Side-chain changes in an antibody Fv against taipoxin beta chain 1

The target was taipoxin beta chain 1, a neutral phospholipase A2 homolog from Oxyuranus scutellatus scutellatus: NLVQFGKMIECAIRNRRPALDFMNYGCYCGKGGSGTPVDDLDRCCQVHDECYAEAEKHGCYPSLTTYTWECRQVGPYCNSKTQCEVFVCACDFAAAKCFAQEDYNPAHSNINTGERCK

The starting Fv, and first baseline, was: VH: EVQLVQSGAEVKKPGASVKVSCKASGYTLTKYPIHWVRQAPGQGLEWIGYIYARLDFTTYRRKFQGRVTMTADTSTSTVYMELSSLRSEDTAVYYCARWNISYGLYTNEYWGQGTLVTVSS VL: DVQVTQSPSSLSASVGDRVTITCRSSQSLQDKNGKNLLSWYLHKPGKAPQLLIYEASNRASGVPDRFSGSGSGTDFTLTISSLQPEDFATYYCQQNYDFPLTFGQGTKVEIK

In silico complex, binder last:
Amino acid sequence: NLVQFGKMIECAIRNRRPALDFMNYGCYCGKGGSGTPVDDLDRCCQVHDECYAEAEKHGCYPSLTTYTWECRQVGPYCNSKTQCEVFVCACDFAAAKCFAQEDYNPAHSNINTGERCK
Amino acid sequence: EVQLVQSGAEVKKPGASVKVSCKASGYTLTKYPIHWVRQAPGQGLEWIGYIYARLDFTTYRRKFQGRVTMTADTSTSTVYMELSSLRSEDTAVYYCARWNISYGLYTNEYWGQGTLVTVSS
Amino acid sequence: DVQVTQSPSSLSASVGDRVTITCRSSQSLQDKNGKNLLSWYLHKPGKAPQLLIYEASNRASGVPDRFSGSGSGTDFTLTISSLQPEDFATYYCQQNYDFPLTFGQGTKVEIK
């Protein structure tokens, strides 16, 4: 679920930044998404949005799916069993790993999506 | 047309490793997970694990954990399954498949032709 | 792990016979959407497995209508209404509910 996603992000980035900072970033991080991603972090979110859309086509409810995972020393680890839990956990894992690799640009937080995300 | 084409038969000694390839054509490899299934002589079908190249994500059946590694090369549209520390009971036909049974919705399912791996002393 | 067990392990039948194979799961295979995540496969030596039925009762593309699936929860049935010469094969049920994904032990359908 989205609470678990936030905790997984913080695990992957070693708690260097609160997960809340990703809730309204660029064109794709947070609510909805359109246009060209403003940076590589935003592109991580675009891929994550597409992953959730794919899960929905397969009858999953990604924002509501409670999966099993743990924060290991090397990073987050998915240990879920059901098809939807495994898929949704994999979506969140890939995004959290992507976030850990990309720079956060404060100028891209809370941008005017109506103007910049066409 | 979607096709999965596997590498040819292998003969190995106990303790060796084998790496079986599965080349996908007719679709973008990263769009769907690839599963691996085997059948030992006189036995039923056994799921080994899967790889989802788009997410760099793998999951393996516990009995193979530590001996199996699945990788993907998206530039050649090929997945690989490597099984190490081979034993005689690993003698089987190994299949790759783009599986339809994931996530409760039907999609078309495609299988490779199978690769016989024989482990003999 | 979820276990699925088929019955019978083998059977002999003639062309035109009605054949019934059962599959029992150690736990319910019904997901939150009410779908029963059980598949049936046909497997002949030297060929890849062929999907016949998905989600307990839906025929895969190109599968003849003599094949039907039924059941829910833990008990499932594959029925071949009138056996044809090409139907002599081994049949597997396979659960898609929990990882690891697991197959039944198989049911060999032989010519009488």

Numbering runs sequentially along each chain. Binder residues carry VH or VL, and all others are the target's. Every structure and binding outcome here was computed, not measured.

The site spanned two helices and neighbouring loops and strand. VH Leu55 lay against Cys51, Ala90 and Ala94, VH Phe57 against Cys78, Val86, Ala90 and Phe93, and VH Tyr52 against Phe87. Beside this hydrophobic patch, salt bridges joined VH Arg54 to Glu50 and VH Asp56 to Lys97. CDR-H3 covered His58, CDR-L1 reached Gly59, and CDR-L3 paired backbones with Lys81 and Gln83.

VH L105F + VL N33K + VL Y97F was predicted to be neutral. The larger VH Phe105 reached beyond His58 to Cys60, Gln83 and Phe87, but the VL changes gave up hydrogen bonds to the Gly59 and Gln83 backbones. Gains and losses may have cancelled.

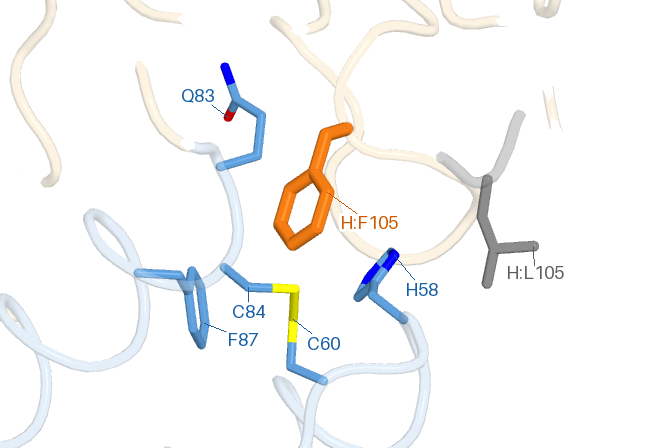
VH L105F near target His58, Gln83 and Phe87, with the old binder overlaid on the new pose (old side chain gray, new orange, target blue). These views use one predicted model apiece and draw its polar contacts as dashes; a bond that most other predictions lack is treated as absent in the text.

With VH R54N + VH Y103H + VL N96D, predicted affinity fell sharply. No reliable pose emerged. Removing the charge that paired with Glu50 and shrinking the ring against His58 and Cys60 were plausible costs.

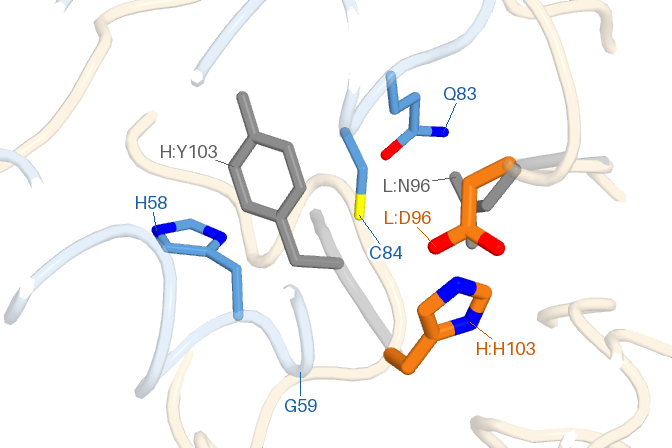
VH Y103H and VL N96D near target His58 and Gln83, with the old binder overlaid on the new pose.

VH N108A + VL D31N + VL N33K was predicted to be strongly beneficial and became the baseline. VL Lys33 traded a hydrogen bond to the Gly59 backbone for one to Tyr61 and lay against both residues, as its long, amine-tipped chain allows. VH Tyr106 gained a bond to the Phe87 backbone. The other two positions had no lasting contact before or after, but may have acted indirectly, since VL N33K had also appeared in a neutral mutant.

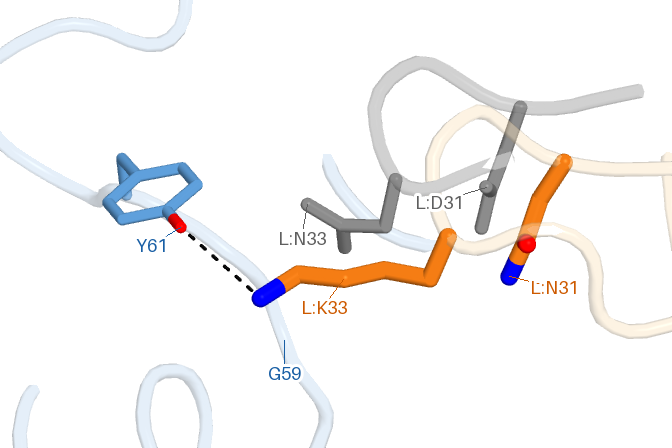
VL N33K and VL D31N with target Gly59 and Tyr61.

VH R54K + VH D56E + VH L105A was expected to hurt badly, and the complex could not be modelled with confidence. Both charges survived, so the bridges to Glu50 and Lys97 may depend on geometry. Alternatively, alanine may have been too small to replace leucine against His58, Gln83 and Phe87.

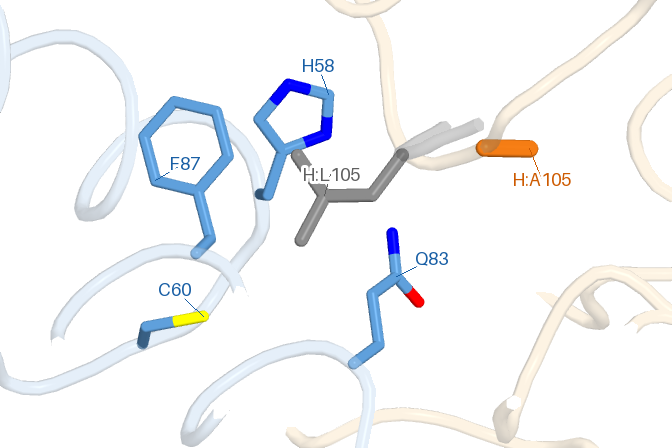
VH L105A with target His58, Gln83 and Phe87.

Predicted affinity dropped steeply for VL Y97E + VL D98Q + VL F99E. The backbone bonds to Lys81 and Gln83 held, but VH Leu105 lost its bond to Gln83 and VH Tyr106 left Phe87. Replacing two aromatics with acids perhaps unsettled the neighbouring CDR-H3.

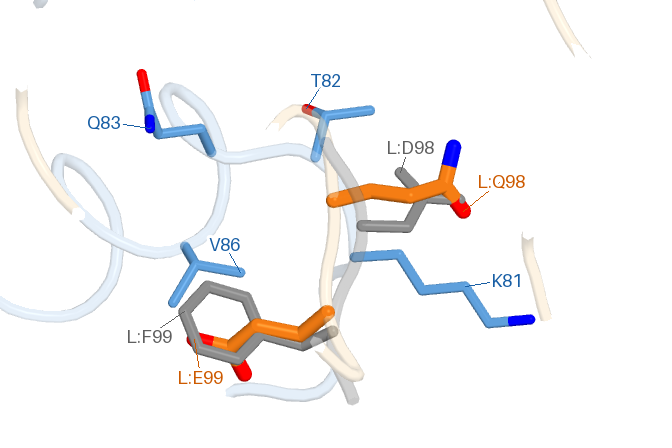
VL F99E and VL D98Q beside target Lys81, Thr82 and Val86.

VH G104S + VL Y97F + VL D98Y was expected to help and was carried forward. VL Tyr98 rested on Thr82, where the aspartate had met Lys81. VL Phe97 kept the backbone bond to Gln83, and VH Ser104, like the glycine, only grazed His58. The new ring's broad surface may have contributed, though no change was tested alone.

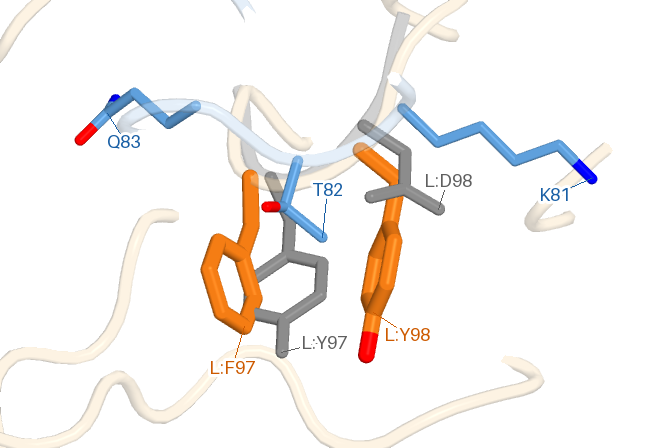
VL Y97F and VL D98Y along target Lys81, Thr82 and Gln83.

VH Y106V + VL F97T + VL F99Y left predicted affinity about level, so the baseline stood. The smaller VH Val106 lost Phe87 and VL Thr97 lost the backbone bond to Gln83. VL Tyr99 added its own hydrogen bond to Gln83, possibly compensating.

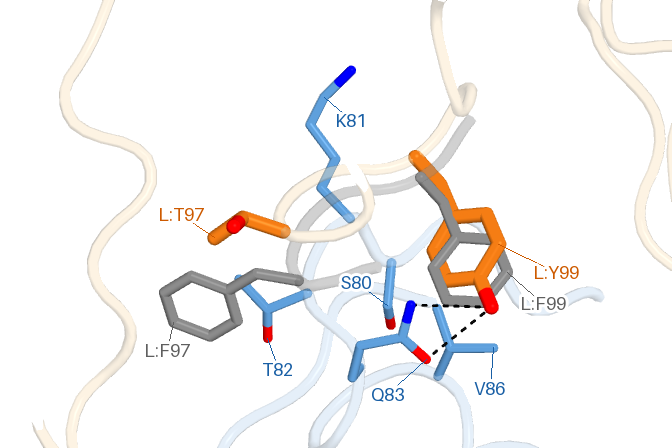
VL F99Y and VL F97T near target Lys81, Gln83 and Val86.

The mutant VH W99K + VH S104T + VH Y106F was predicted to be deleterious. VH Lys99 exchanged packing against Phe87 for a salt bridge to Glu54 and a hydrogen bond to His58, while VH Phe106 lacked the hydroxyl that had bonded to Phe87. Backbone bonds from CDR-H3 to His58 and Gln83 also disappeared, and the new polar contacts apparently did not cover these losses.

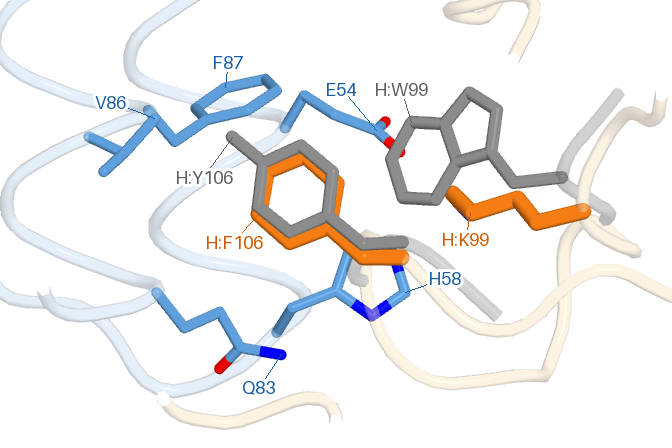
VH Y106F and VH W99K with target Glu54, His58 and Phe87.

Predicted affinity fell with VH R54Y + VH I101L + VH L105I. VH Tyr54 touched Val47 but reduced the Glu50 salt bridge to a hydrogen bond, and the beta-branched VH Ile105 lost the backbone bond to Gln83. Either could have mattered, whereas VH Leu101 preserved the old contacts.

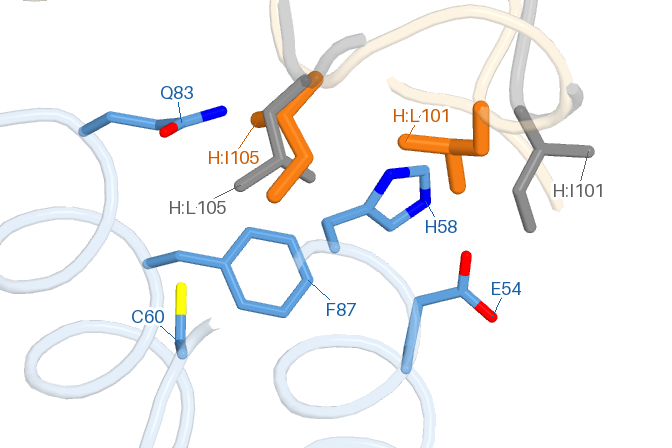
VH L105I and VH I101L near target Glu54, His58 and Gln83.

VH D56Y + VH I101Y + VL F99Y was predicted to be strongly deleterious. VH Tyr56 gave up the Lys97 salt bridge and merely brushed Phe93, and VH Tyr101 no longer leaned on Glu54. VL Tyr99 kept the earlier contacts, leaving the missing charge pair a likely suspect.

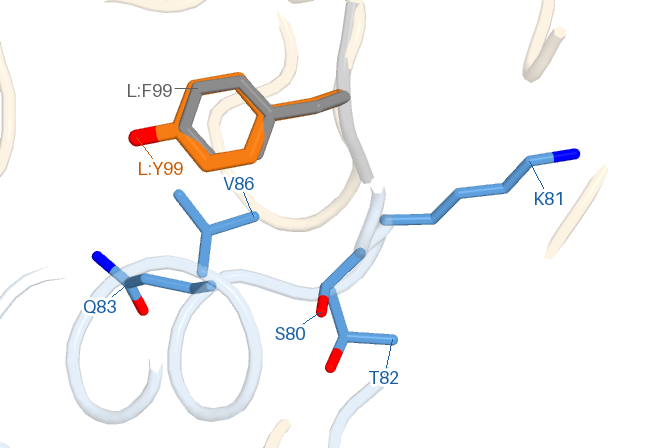
VL F99Y beside target Lys81, Gln83 and Val86.

VH I101G + VH L105F + VL Y98D was expected to hurt. VH Gly101 lost Glu54 and moved its backbone bond from His58 to Lys57. VH Phe105 added Ala55 and Cys60, and VL Asp98 still met Thr82, but VH Tyr106 lost its bond to Phe87. Wider packing at one position did not ensure a better prediction.

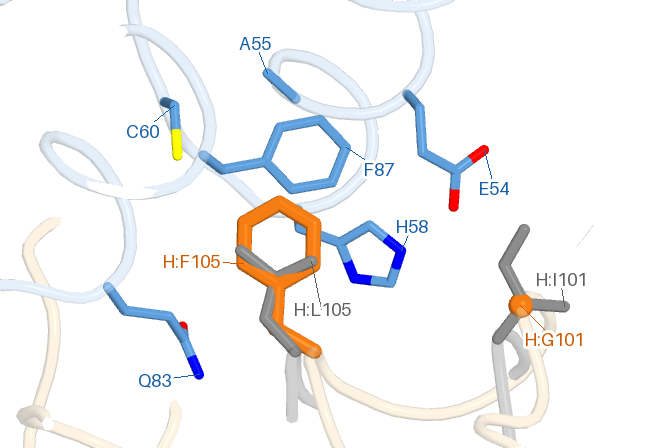
VH L105F and VH I101G among target Glu54, Ala55, His58 and Cys60.

For VH W99L + VH I101G + VL F97L, the predicted effect was neutral, and the baseline stayed. VH Leu99 lost Phe87, VH Gly101 again bonded to Lys57, and VL Leu97 retained the backbone pairing with Gln83. The old side chains seemed dispensable, although new bonds to His58 and Gly59 may have masked a cost.

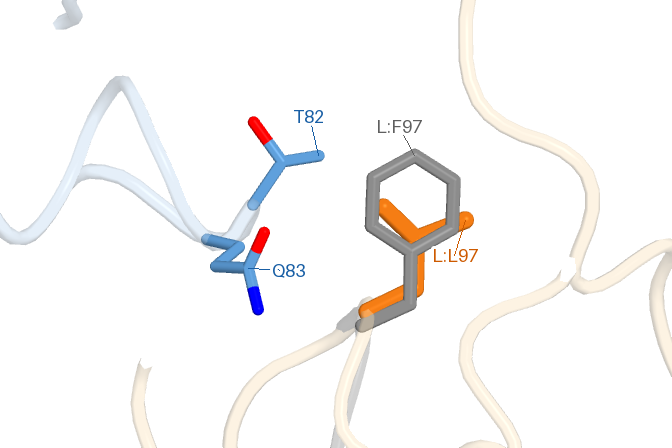
VL F97L next to target Thr82 and Gln83.

VH T30S + VH Y106F + VL F97L lowered predicted affinity. The only contact lost was the bond from the VH Tyr106 hydroxyl to the Phe87 backbone. That suggested a cause, but valine there had been tolerated with different partners, so the bond was not always required.

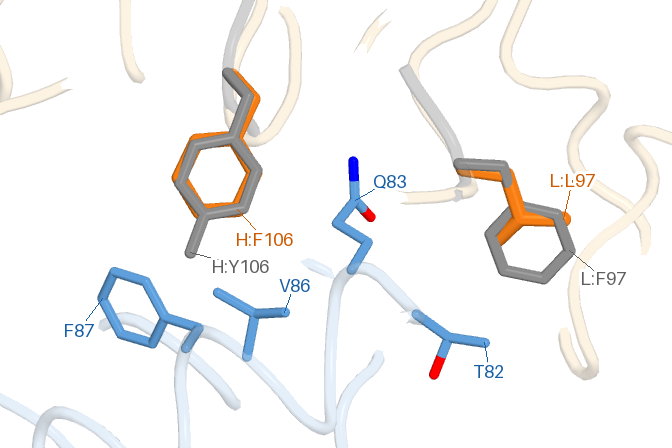
VH Y106F and VL F97L with target Gln83 and Phe87.

The combination VH I101L + VH S104G + VH L105D was predicted to be deleterious. VH Asp105 hardly reached His58 and lost the leucine's contacts with Gln83 and Phe87, while VH Trp99 and VH Tyr106 also left Phe87. A short, charged side chain probably suited this partly aromatic surface poorly.

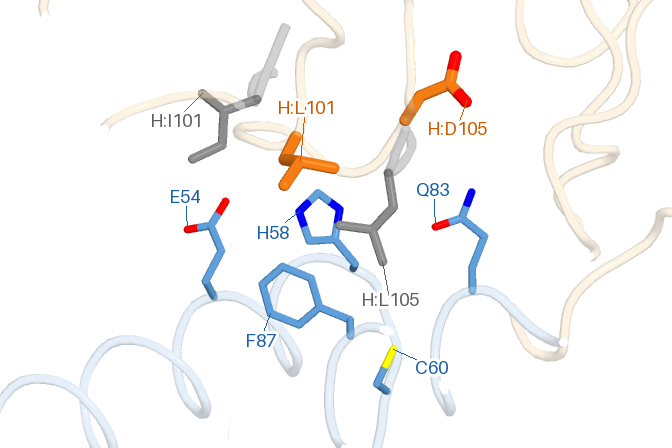
VH I101L and VH L105D near target His58, Gln83 and Phe87.

With VH I101R + VH L105Y + VL F99N, predicted affinity rose slightly, and this mutant became the baseline. VL Asn99 kept the Lys81 and Val86 contacts, and its amide added a hydrogen bond to the Ser80 backbone. VH Arg101 let go of Glu54 and His58, and VH Tyr105 retained only His58. Gains elsewhere, including a bond from VH Tyr52 to Glu54, may have tipped the balance.

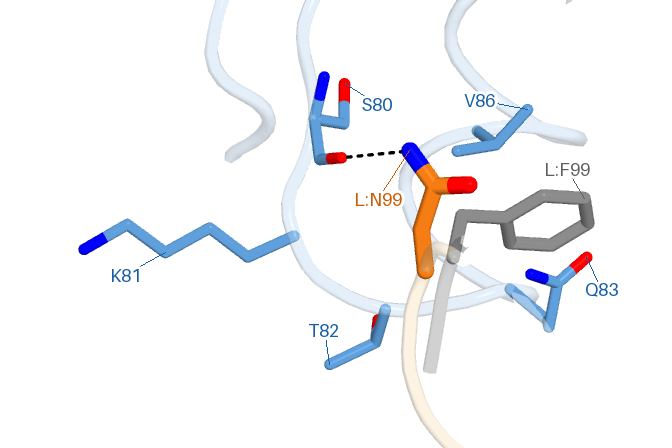
VL F99N beside target Ser80, Lys81 and Val86.

VH L55Y + VH R101E + VL L101Y was expected to hurt severely. Without a trustworthy pose, the cause remained uncertain. Tyrosine may have been too bulky where the leucines had fitted, against Cys51, Ala90 and Ala94 for VH and Gln83 for VL, and Glu54 may have repelled the new glutamate.

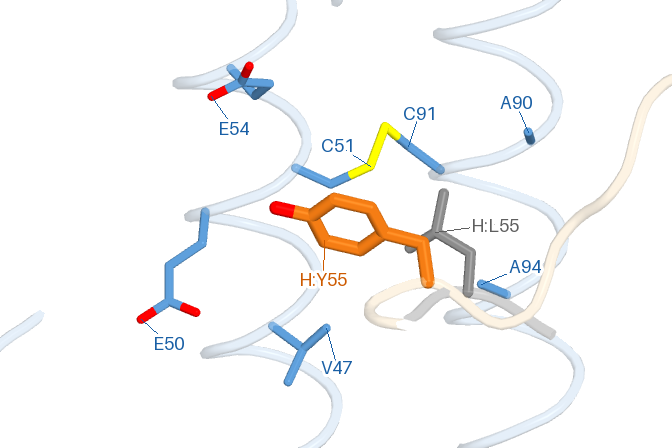
VH L55Y with target Cys51, Ala90 and Ala94.

The best design carried VH I101R + G104S + L105Y + N108A and VL D31N + N33K + Y97F + D98Y + F99N. It had a confidently modelled interface and was predicted to bind far better than the start: VH: EVQLVQSGAEVKKPGASVKVSCKASGYTLTKYPIHWVRQAPGQGLEWIGYIYARLDFTTYRRKFQGRVTMTADTSTSTVYMELSSLRSEDTAVYYCARWNRSYSYYTAEYWGQGTLVTVSS VL: DVQVTQSPSSLSASVGDRVTITCRSSQSLQNKKGKNLLSWYLHKPGKAPQLLIYEASNRASGVPDRFSGSGSGTDFTLTISSLQPEDFATYYCQQNFYNPLTFGQGTKVEIK

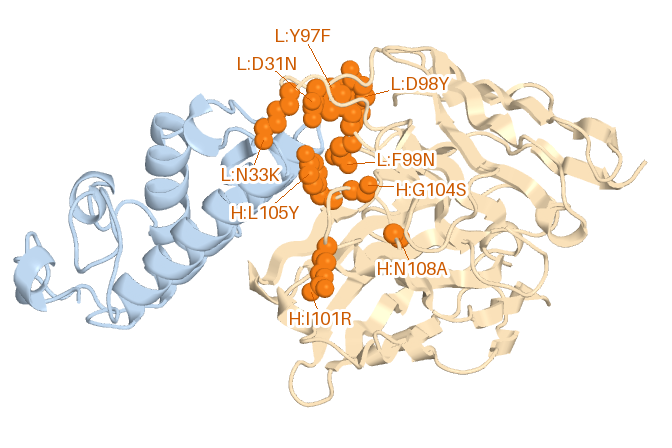
The final complex, with the target pale blue, the binder pale orange and side chains that differ from the start as orange spheres.

Overall, the predictions favored keeping CDR-H2 intact: aromatics at VH 52 and 57 and leucine at VH 55 on the hydrophobic patch, VH Arg54 facing Glu50 and Glu54, and VH Asp56 facing Lys97. They also favored backbone pairing of VL 97 to 99 with Lys81 and Gln83, best seen with phenylalanine, tyrosine and asparagine there, along with CDR-L1 lysines near Gly59 and Tyr61. CDR-H3 depended more on context, with tyrosines at VH 105 and 106 covering His58 and Gln83 in the best design.

Because changes came in groups, these preferences remain inferences. The predictions argued against mutants that altered the salt-bridging residues, enlarged VH 55, put alanine or aspartate at VH 105 or phenylalanine at VH 106, or added acids to CDR-L3.